# Substitutions in a minibinder against an ABM domain-containing protein

A phenylalanine is the lone aromatic residue in the helical site considered here on the target, an ABM domain-containing protein. It shares that surface with an arginine, aliphatic side chains and several acidic residues. The binder is a helical miniprotein of 79 residues.

Target sequence: MSEIINLQATFIPNEGESFRVKLALDIAIEQVVEEAGCIQYEITEESNDKIVLTEQWASKEDLDAHSKGIAVQDLNESLSALLAEPVKLERS

Starting binder: DSEEFRRIFRELKRISKDDYVLYLFLAAYKGDVSLIREIIRDYPLLRSREDELIEALKRARSLEEKADIILRFVREARQ

The two are predicted to dock like this:
């Protein structure tokens, strides 16, 4: 039986870049919510210093497919110069 | 229609290297005028035509027309 996967991704923008990080995430959200197994993919905390994206996936297989998908590739390209540190992924 | 949005978004990403085209298209899709103004504050090339762009987007009858309007305004601003 598949177990639901809960994740939080934390984005720390460079000074002055939080707006662009949020825009990049908003674009990704419009694409990712249509992916197989996506139960939740939304910003749950945002400030000038930190943005938190909360994710739920129906299975590890669905999450793995997402992590290798075009929406993640596009998001990473958009974020490449905007973050002060790597995205922090926490499974809960 | 989220399928139409994604189709046009992929086309915009293919033909434009300017992420602000994509940002404006998302905001226009959502009908979020306040967000459009915030995006333009971050993109000074369009500031002098902000109201003109917003009015054109409000009159547009399709997502395709919104995308065409955005591409035209950005192209003209870069000339």
């Amino acid at each position: 039986m598949s177990e639901i996967i809960n994740l939080q991704a934390t984005f720390i923008p460079n000074e002055g870049e939080s707006f662009r990080v949020k825009l990049a995430l908003d674009i990704a959200i419009e694409q990712v919510v249509e992916e197989a197994g996506c139960i939740q993919y939304e910003i749950t905390e945002e400030s000038n210093d930190k943005i938190v994206l909360t994710e739920q996936w129906a299975s590890k297989e669905d999450l793995d497919a997402h992590s290798k998908g075009i929406a993640v590739q596009d998001l990473n390209e958009s974020l490449s110069a905007l973050l002060a540190e790597p995205v922090k992924l926490e499974r809960s | 229609d989220s399928e139409e949005f994604r189709r046009i978004f992929r086309e915009l990403k293919r033909i434009s290297k300017d992420d602000y085209v994509l940002y404006l298209f998302l905001a226009a899709y959502k009908g979020d005028v306040s967000l459009i103004r915030e995006i333009i504050r971050d993109y000074p090339l369009l500031r002098s035509r902000e109201d003109e762009l917003i009015e054109a987007l409000k009159r547009a009858r399709s997502l395709e027309e919104k995308a065409d309007i955005i591409l035209r305004f950005v192209r003209e601003a870069r000339q």

Every structure and outcome here comes from computation, and none has been checked by experiment.

At the start, binder helix 1 lies against target Ile27, Glu30, Gln31, Glu34 and Asp74. Helix 2 runs from target Arg20 to Glu30, and helix 3 covers target Phe19 and Leu23. Each step alters the incumbent, the best design so far, and is judged against it. Residues belong to the binder unless marked as the target's.

## Step 1: p.Lys13Tyr/p.Tyr20Trp

What happens when helix 1 takes a tyrosine and helix 2 a tryptophan?

Result: Predicted affinity is far lower. In the incumbent, Lys13 rests against target Asp74 and Tyr20 hydrogen-bonds to target Arg20. The variant cannot be placed reliably. Losing a positive charge beside an acid may hurt, as may losing the hydroxyl at position 20.

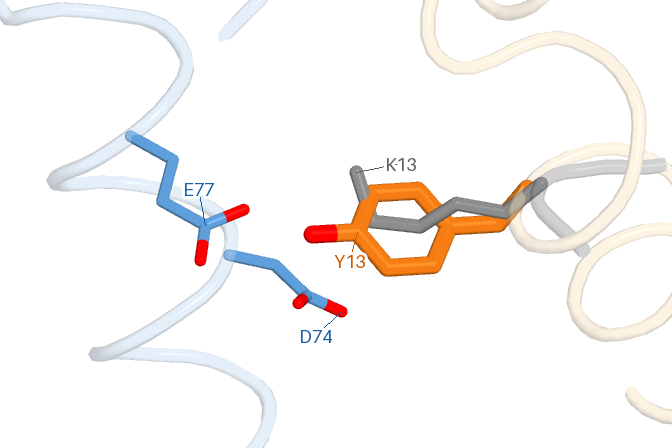
The p.Lys13Tyr variant is overlaid on the earlier pose, with the old side chain gray, the new one orange, and target Asp74 and Glu77 blue. In every panel, a dashed line is a polar contact in that particular model; the description keeps to bonds found in a majority of the models.

## Step 2: p.Glu11Lys/p.Asp42Asn

How does the design fare with a charge reversed in helix 1 and another neutralized in helix 3?

Result: It scores above the incumbent and replaces it. Position 11 has no lasting target contact either way. Asn42 stays against target Phe19 but gives up the aspartate's salt bridge to target Arg20. Elsewhere, Arg10 gains a salt bridge to target Asp74, Tyr29 meets target Glu30, and Tyr23 shifts from target Ile27 to Arg20. A less negative binder may suit this acidic site.

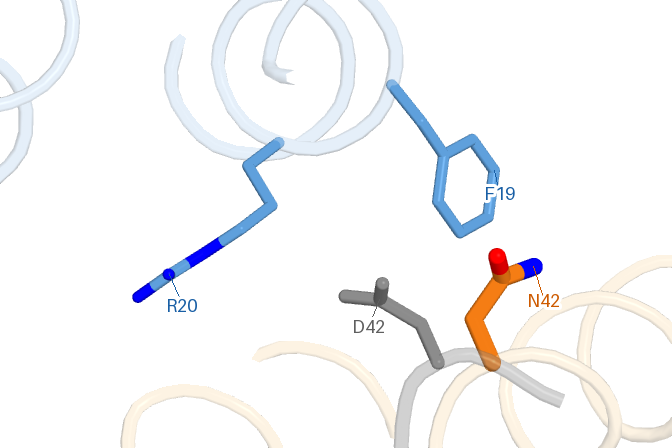
Substitution p.Asp42Asn is shown with target Phe19 and Arg20.

## Step 3: p.Ser2Tyr/p.Lys30Ile

What follows from a tyrosine at the start of helix 1 and an isoleucine in helix 2?

Result: The variant is expected to be a much weaker binder. Ser2 had hydrogen-bonded to target Glu34, and Lys30 had paired with target Glu30. No dependable pose emerges, perhaps because a bulky ring and a nonpolar side chain suit these glutamates poorly.

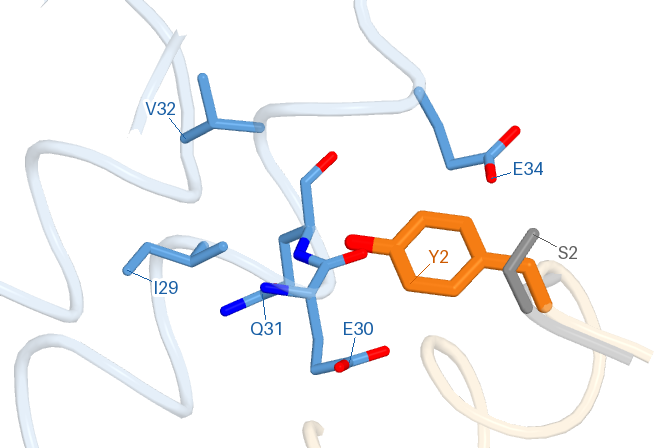
Substitution p.Ser2Tyr is overlaid on the earlier pose near target Glu30, Gln31 and Glu34.

## Step 4: p.Ser2Thr/p.Glu38Gly

How do threonine in helix 1 and glycine in helix 3 affect the complex?

Result: They are predicted to destabilize it greatly. Ser2 had bonded to target Glu34 and Glu38 had leaned on target Phe19, but the new arrangement is uncertain. Threonine keeps a hydroxyl while adding a branch, and glycine removes a side chain and may loosen its helix. Either could be responsible.

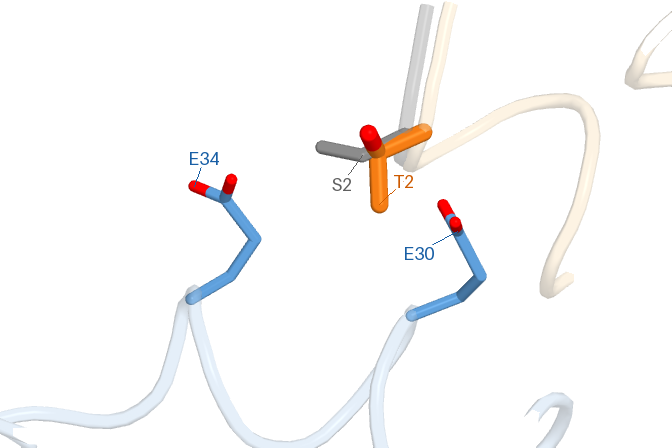
Substitution p.Ser2Thr appears with target Glu30 and Glu34.

## Step 5: p.Phe9Tyr/p.Asn42Asp

What if a helix 1 ring gains a hydroxyl while position 42 returns to aspartate?

Result: The modelled interaction gets stronger, and this becomes the incumbent. Tyr9 keeps the phenylalanine's packing against target Ile27 and Gln31 and also reaches target Asp74, a plausible partner for its hydroxyl. Asp42 regains the salt bridge to target Arg20. Either substitution could account for the gain.

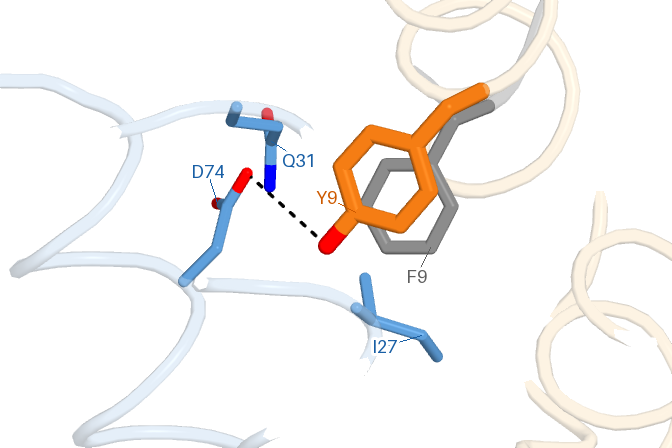
Substitution p.Phe9Tyr is drawn among target Ile27, Gln31 and Asp74.

## Step 6: p.Phe5Trp/p.Tyr9Arg

What is the effect of a larger ring and a new positive charge in helix 1?

Result: The variant scores far below the incumbent. Phe5 had lain against target Glu30, and Tyr9 against target Ile27, Gln31 and Asp74. With no trustworthy pose, crowding by tryptophan or a charge beside the nonpolar isoleucine can only be suspected.

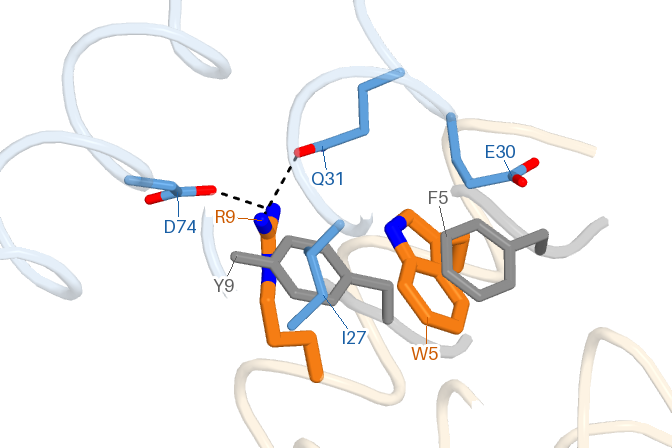
Substitutions p.Phe5Trp/p.Tyr9Arg are shown with target Ile27, Glu30, Gln31 and Asp74.

## Step 7: p.Arg6Val/p.Tyr9Glu

Where does predicted affinity go when helix 1 takes a valine and a glutamate?

Result: It is much lower. Val6 touches target Gln31 as arginine did. Glu9 contacts target Ile27 and hydrogen-bonds to target Gln31, but brings its negative charge close to target Asp74. That repulsion probably contributes. Salt bridges from Arg10 to target Asp74 and from Lys30 to target Glu30 also disappear.

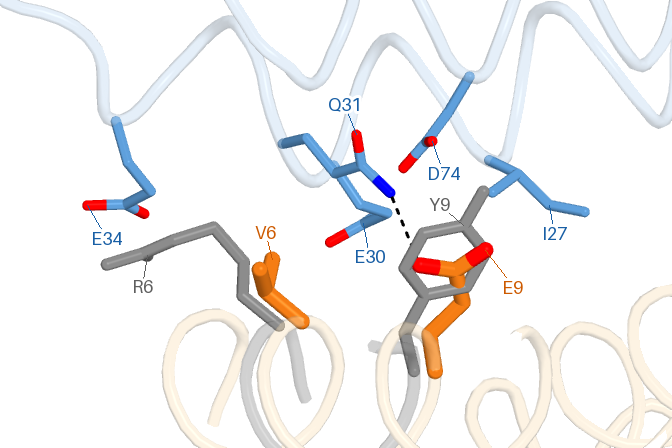
Substitutions p.Arg6Val/p.Tyr9Glu appear with target Ile27, Gln31, Glu34 and Asp74.

## Step 8: p.Tyr29Ala/p.Asp42Leu

How do alanine in helix 2 and leucine in helix 3 compare with the residues they replace?

Result: The modelled interaction gets far weaker. Ala29 loses the tyrosine's contact with target Glu30, and Leu42 meets target Phe19 but cannot pair with target Arg20. The Arg10 and Lys30 salt bridges go too. Asn42 also lacks that pairing in step 2, so its loss alone is an unlikely explanation.

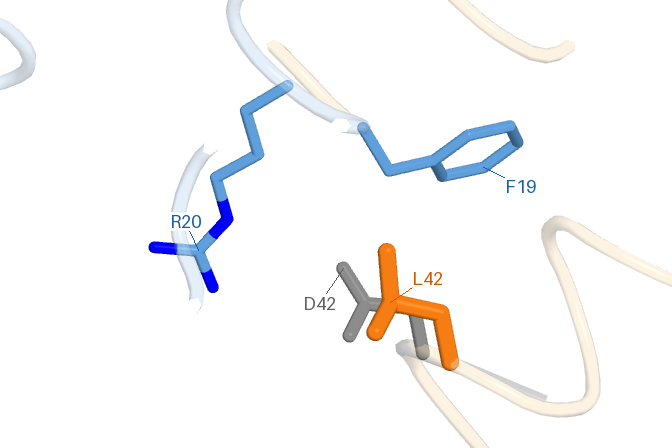
Substitution p.Asp42Leu is drawn beside target Phe19 and Arg20.

## Step 9: p.Ser2His/p.Tyr23Gln

What comes of histidine in helix 1 together with glutamine in helix 2?

Result: A much weaker binder is expected. Ser2 had touched target Glu34, while Tyr23 had spanned target Arg20, Leu23 and Ile27. The variant finds no convincing placement. Glutamine may cover that largely nonpolar patch poorly, and histidine may be too large for position 2.

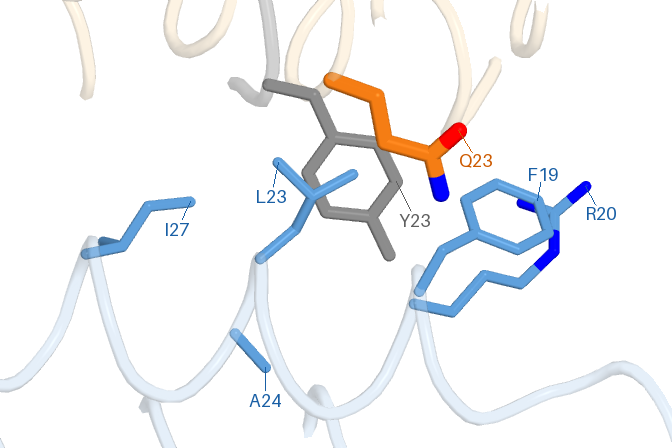
Substitution p.Tyr23Gln is shown with target Arg20, Leu23 and Ile27.

## Step 10: p.Asp1Ser/p.Ile54Val

What happens with serine in the N-terminal loop and valine in helix 4?

Result: Predicted affinity is higher, and both substitutions pass into the incumbent. Neither position touches the target consistently, before or after, so their contacts do not explain the gain. Shedding a negative charge near an acidic surface is one possibility.

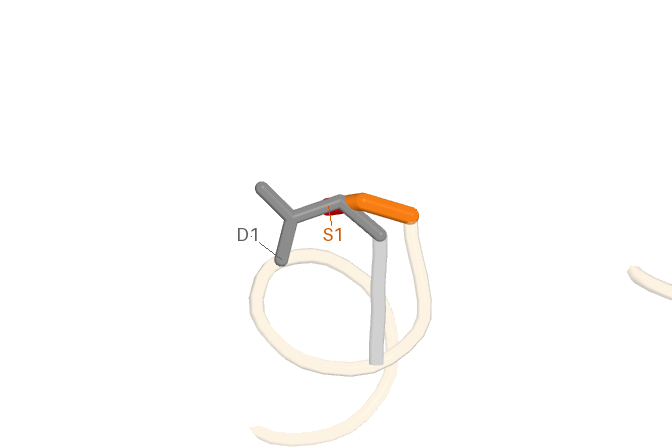
Substitution p.Asp1Ser is shown with no target residue near enough to draw.

## Step 11: p.Lys13Val/p.Glu38Phe

How does the complex respond when charged residues in helices 1 and 3 turn hydrophobic?

Result: The pair is predicted to destabilize it severely. Lys13 had contacted target Asp74 and formed a salt bridge with target Glu77, whereas Val13 only grazes the aspartate. Phe38 keeps the contact with target Phe19. Tyr9 loses a hydrogen bond to target Asp74, and contacts around target Arg20 reshuffle. The acidic patch seems to prefer a long, positive side chain.

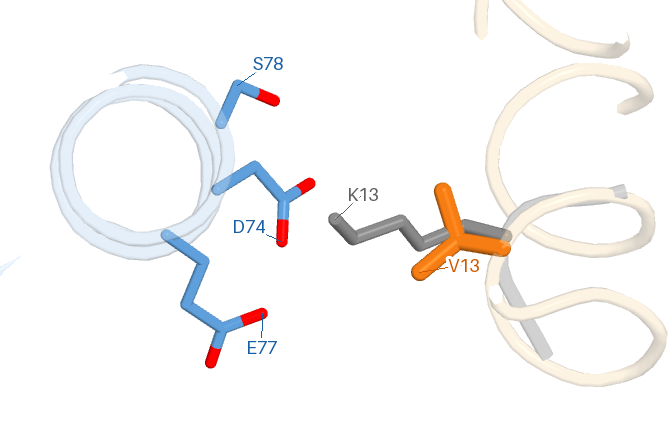
Substitution p.Lys13Val appears with target Asp74, Glu77 and Ser78.

## Step 12: p.Phe5Ile/p.Arg6Ala

What if two neighbors in helix 1 become smaller?

Result: The design scores far below the incumbent. Phe5 had covered target Glu30, and Arg6 target Gln31 and Glu34. The shorter replacements may fail to reach these residues, though the pose is too uncertain to tell.

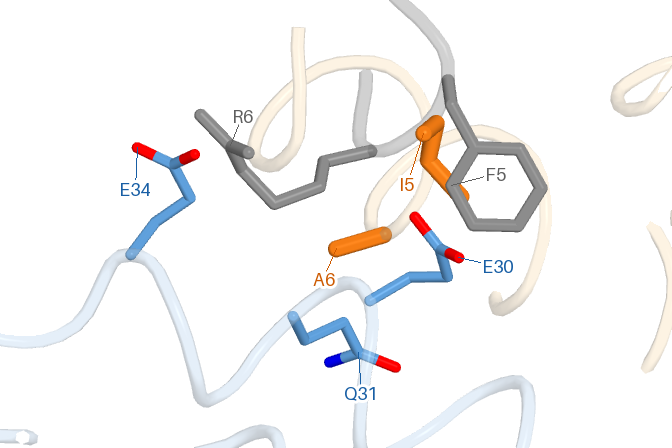
Substitutions p.Phe5Ile/p.Arg6Ala are drawn with target Glu30, Gln31 and Glu34.

## Step 13: p.Arg10Trp/p.Glu38Trp

What does tryptophan do when placed in both helix 1 and helix 3?

Result: The modelled interaction gets much weaker. Trp10 lies against target Gln31, Ile70 and Asp74 and hydrogen-bonds to the glutamine, but forfeits arginine's salt bridge to the aspartate, which now pairs with Lys13. Trp38 stays on target Phe19 while Leu35 loses its contact there. The added bulk may disturb more than it contributes.

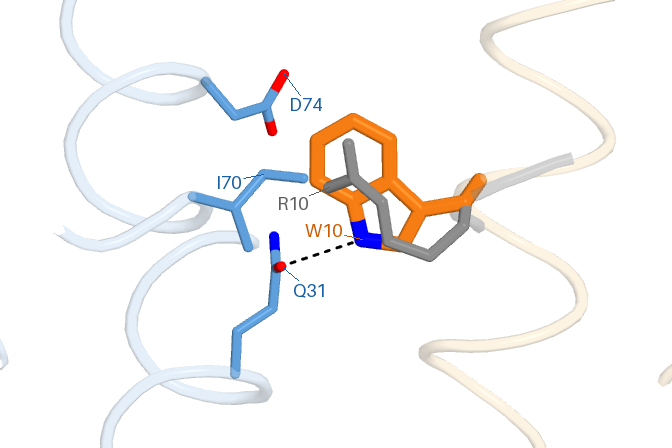
Substitution p.Arg10Trp is shown among target Gln31, Ile70 and Asp74.

## Step 14: p.Leu22Tyr/p.Leu26Phe

How does the design fare when two helix 2 leucines become aromatic?

Result: Predicted affinity is essentially unchanged, and the incumbent stays. Position 22 still only brushes target Ile27, and Phe26 sits against target Asp26 and Ile27 as leucine did. Tyr29 gains a hydrogen bond to target Glu30 while Tyr9 loses its bond to target Asp74, changes that may cancel.

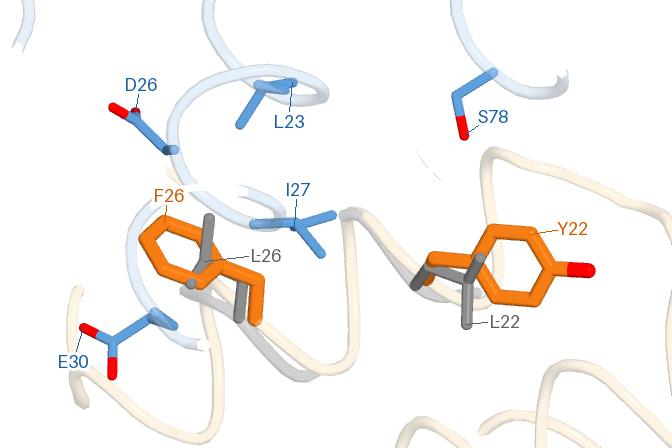
Substitutions p.Leu22Tyr/p.Leu26Phe appear with target Leu23, Asp26, Ile27 and Glu30.

## Step 15: p.Arg6Lys/p.Glu38Leu

What follows from lysine in helix 1 and leucine in helix 3?

Result: The variant is expected to be a weaker binder. Lys6 keeps the contact with target Gln31 and forms a salt bridge with target Glu34, where arginine simply packed. Leu38 scarcely reaches target Phe19, which glutamate had rested against. That loss may outweigh the new bridge, although contacts at target Arg20 and Glu30 also shift.

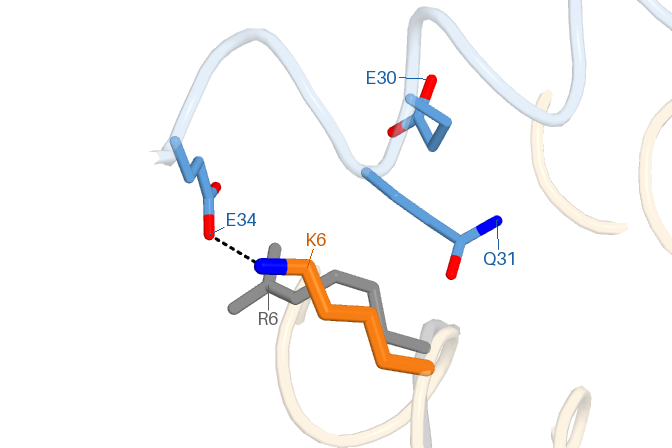
Substitution p.Arg6Lys is drawn with target Glu30, Gln31 and Glu34.

## Step 16: p.Asp19Tyr/p.Asp42Glu

What is the effect of replacing aspartates in helices 2 and 3?

Result: Predicted affinity is far lower. Asp19 had formed a salt bridge with target Arg20, but Tyr19 lies against target Ser78 instead. Glu42 retains the contact with target Phe19. Hydrogen bonds from Tyr23 to target Arg20 and from Tyr9 to target Asp74 vanish. Depriving the target arginine of partners is a plausible cause.

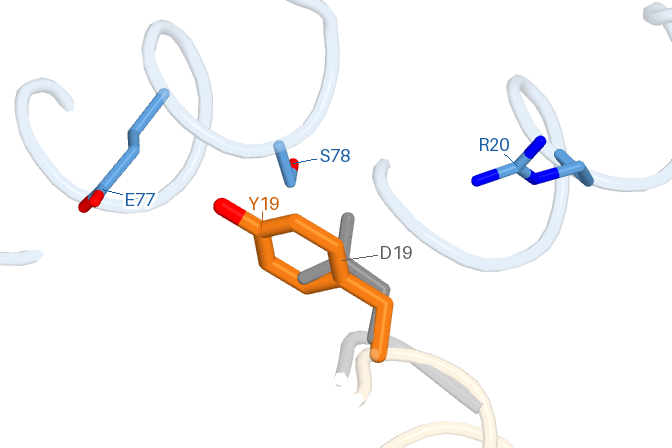
Substitution p.Asp19Tyr is shown with target Arg20, Glu77 and Ser78.

## Step 17: p.Phe5Tyr/p.Tyr9Asn

What happens when helix 1 gains a hydroxyl on one ring and trades another ring for an amide?

Result: The variant scores about level with the incumbent, which is retained. Tyr5 meets target Glu30 as phenylalanine did. Asn9 only skims target Ile27 and Gln31, and both it and Arg10 lose their hold on target Asp74. New bonds from Tyr20 and Asp42 to target Arg20 may compensate.

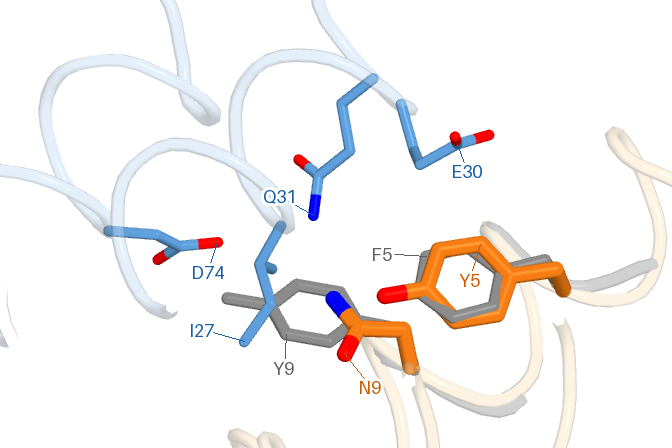
Substitutions p.Phe5Tyr/p.Tyr9Asn appear with target Ile27, Glu30, Gln31 and Asp74.

## The final design and what the target favors

The best design is the incumbent from step 10. It carries p.Asp1Ser/p.Phe9Tyr/p.Glu11Lys/p.Ile54Val, has a confidently modelled interface, and is expected to be a far stronger binder than the start.

Final binder: SSEEFRRIYRKLKRISKDDYVLYLFLAAYKGDVSLIREIIRDYPLLRSREDELVEALKRARSLEEKADIILRFVREARQ

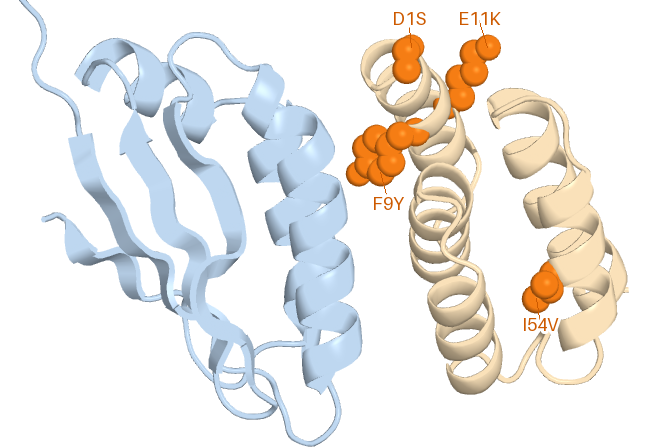
The final complex shows the target in pale blue and the binder in pale orange, with side chains that differ from the start as orange spheres.

Because substitutions come in pairs, preferences at single positions are inferences. In helix 1, the predictions favor phenylalanine or tyrosine at position 5 against target Glu30, and long, positive side chains facing the acids: Arg6 at target Glu34, Arg10 at target Asp74 and Lys13 at target Glu77. Position 9 does best uncharged, with tyrosine linking target Ile27, Gln31 and Asp74, though asparagine is tolerated alongside Tyr5.

In helix 2, they favor Asp19, Tyr20 and Tyr23 around target Arg20, and leucine or phenylalanine at position 26 over target Ile27. In helix 3, aliphatic Leu35 and Ile39 cover target Phe19 and Leu23, while Glu38 and a small polar residue at position 42 flank the ring.

The predictions argue against a charge at position 9, enlarging Ser2, shrinking Phe5, Arg6 or Tyr23, and replacing the charged residues of the interface with hydrophobic or aromatic ones.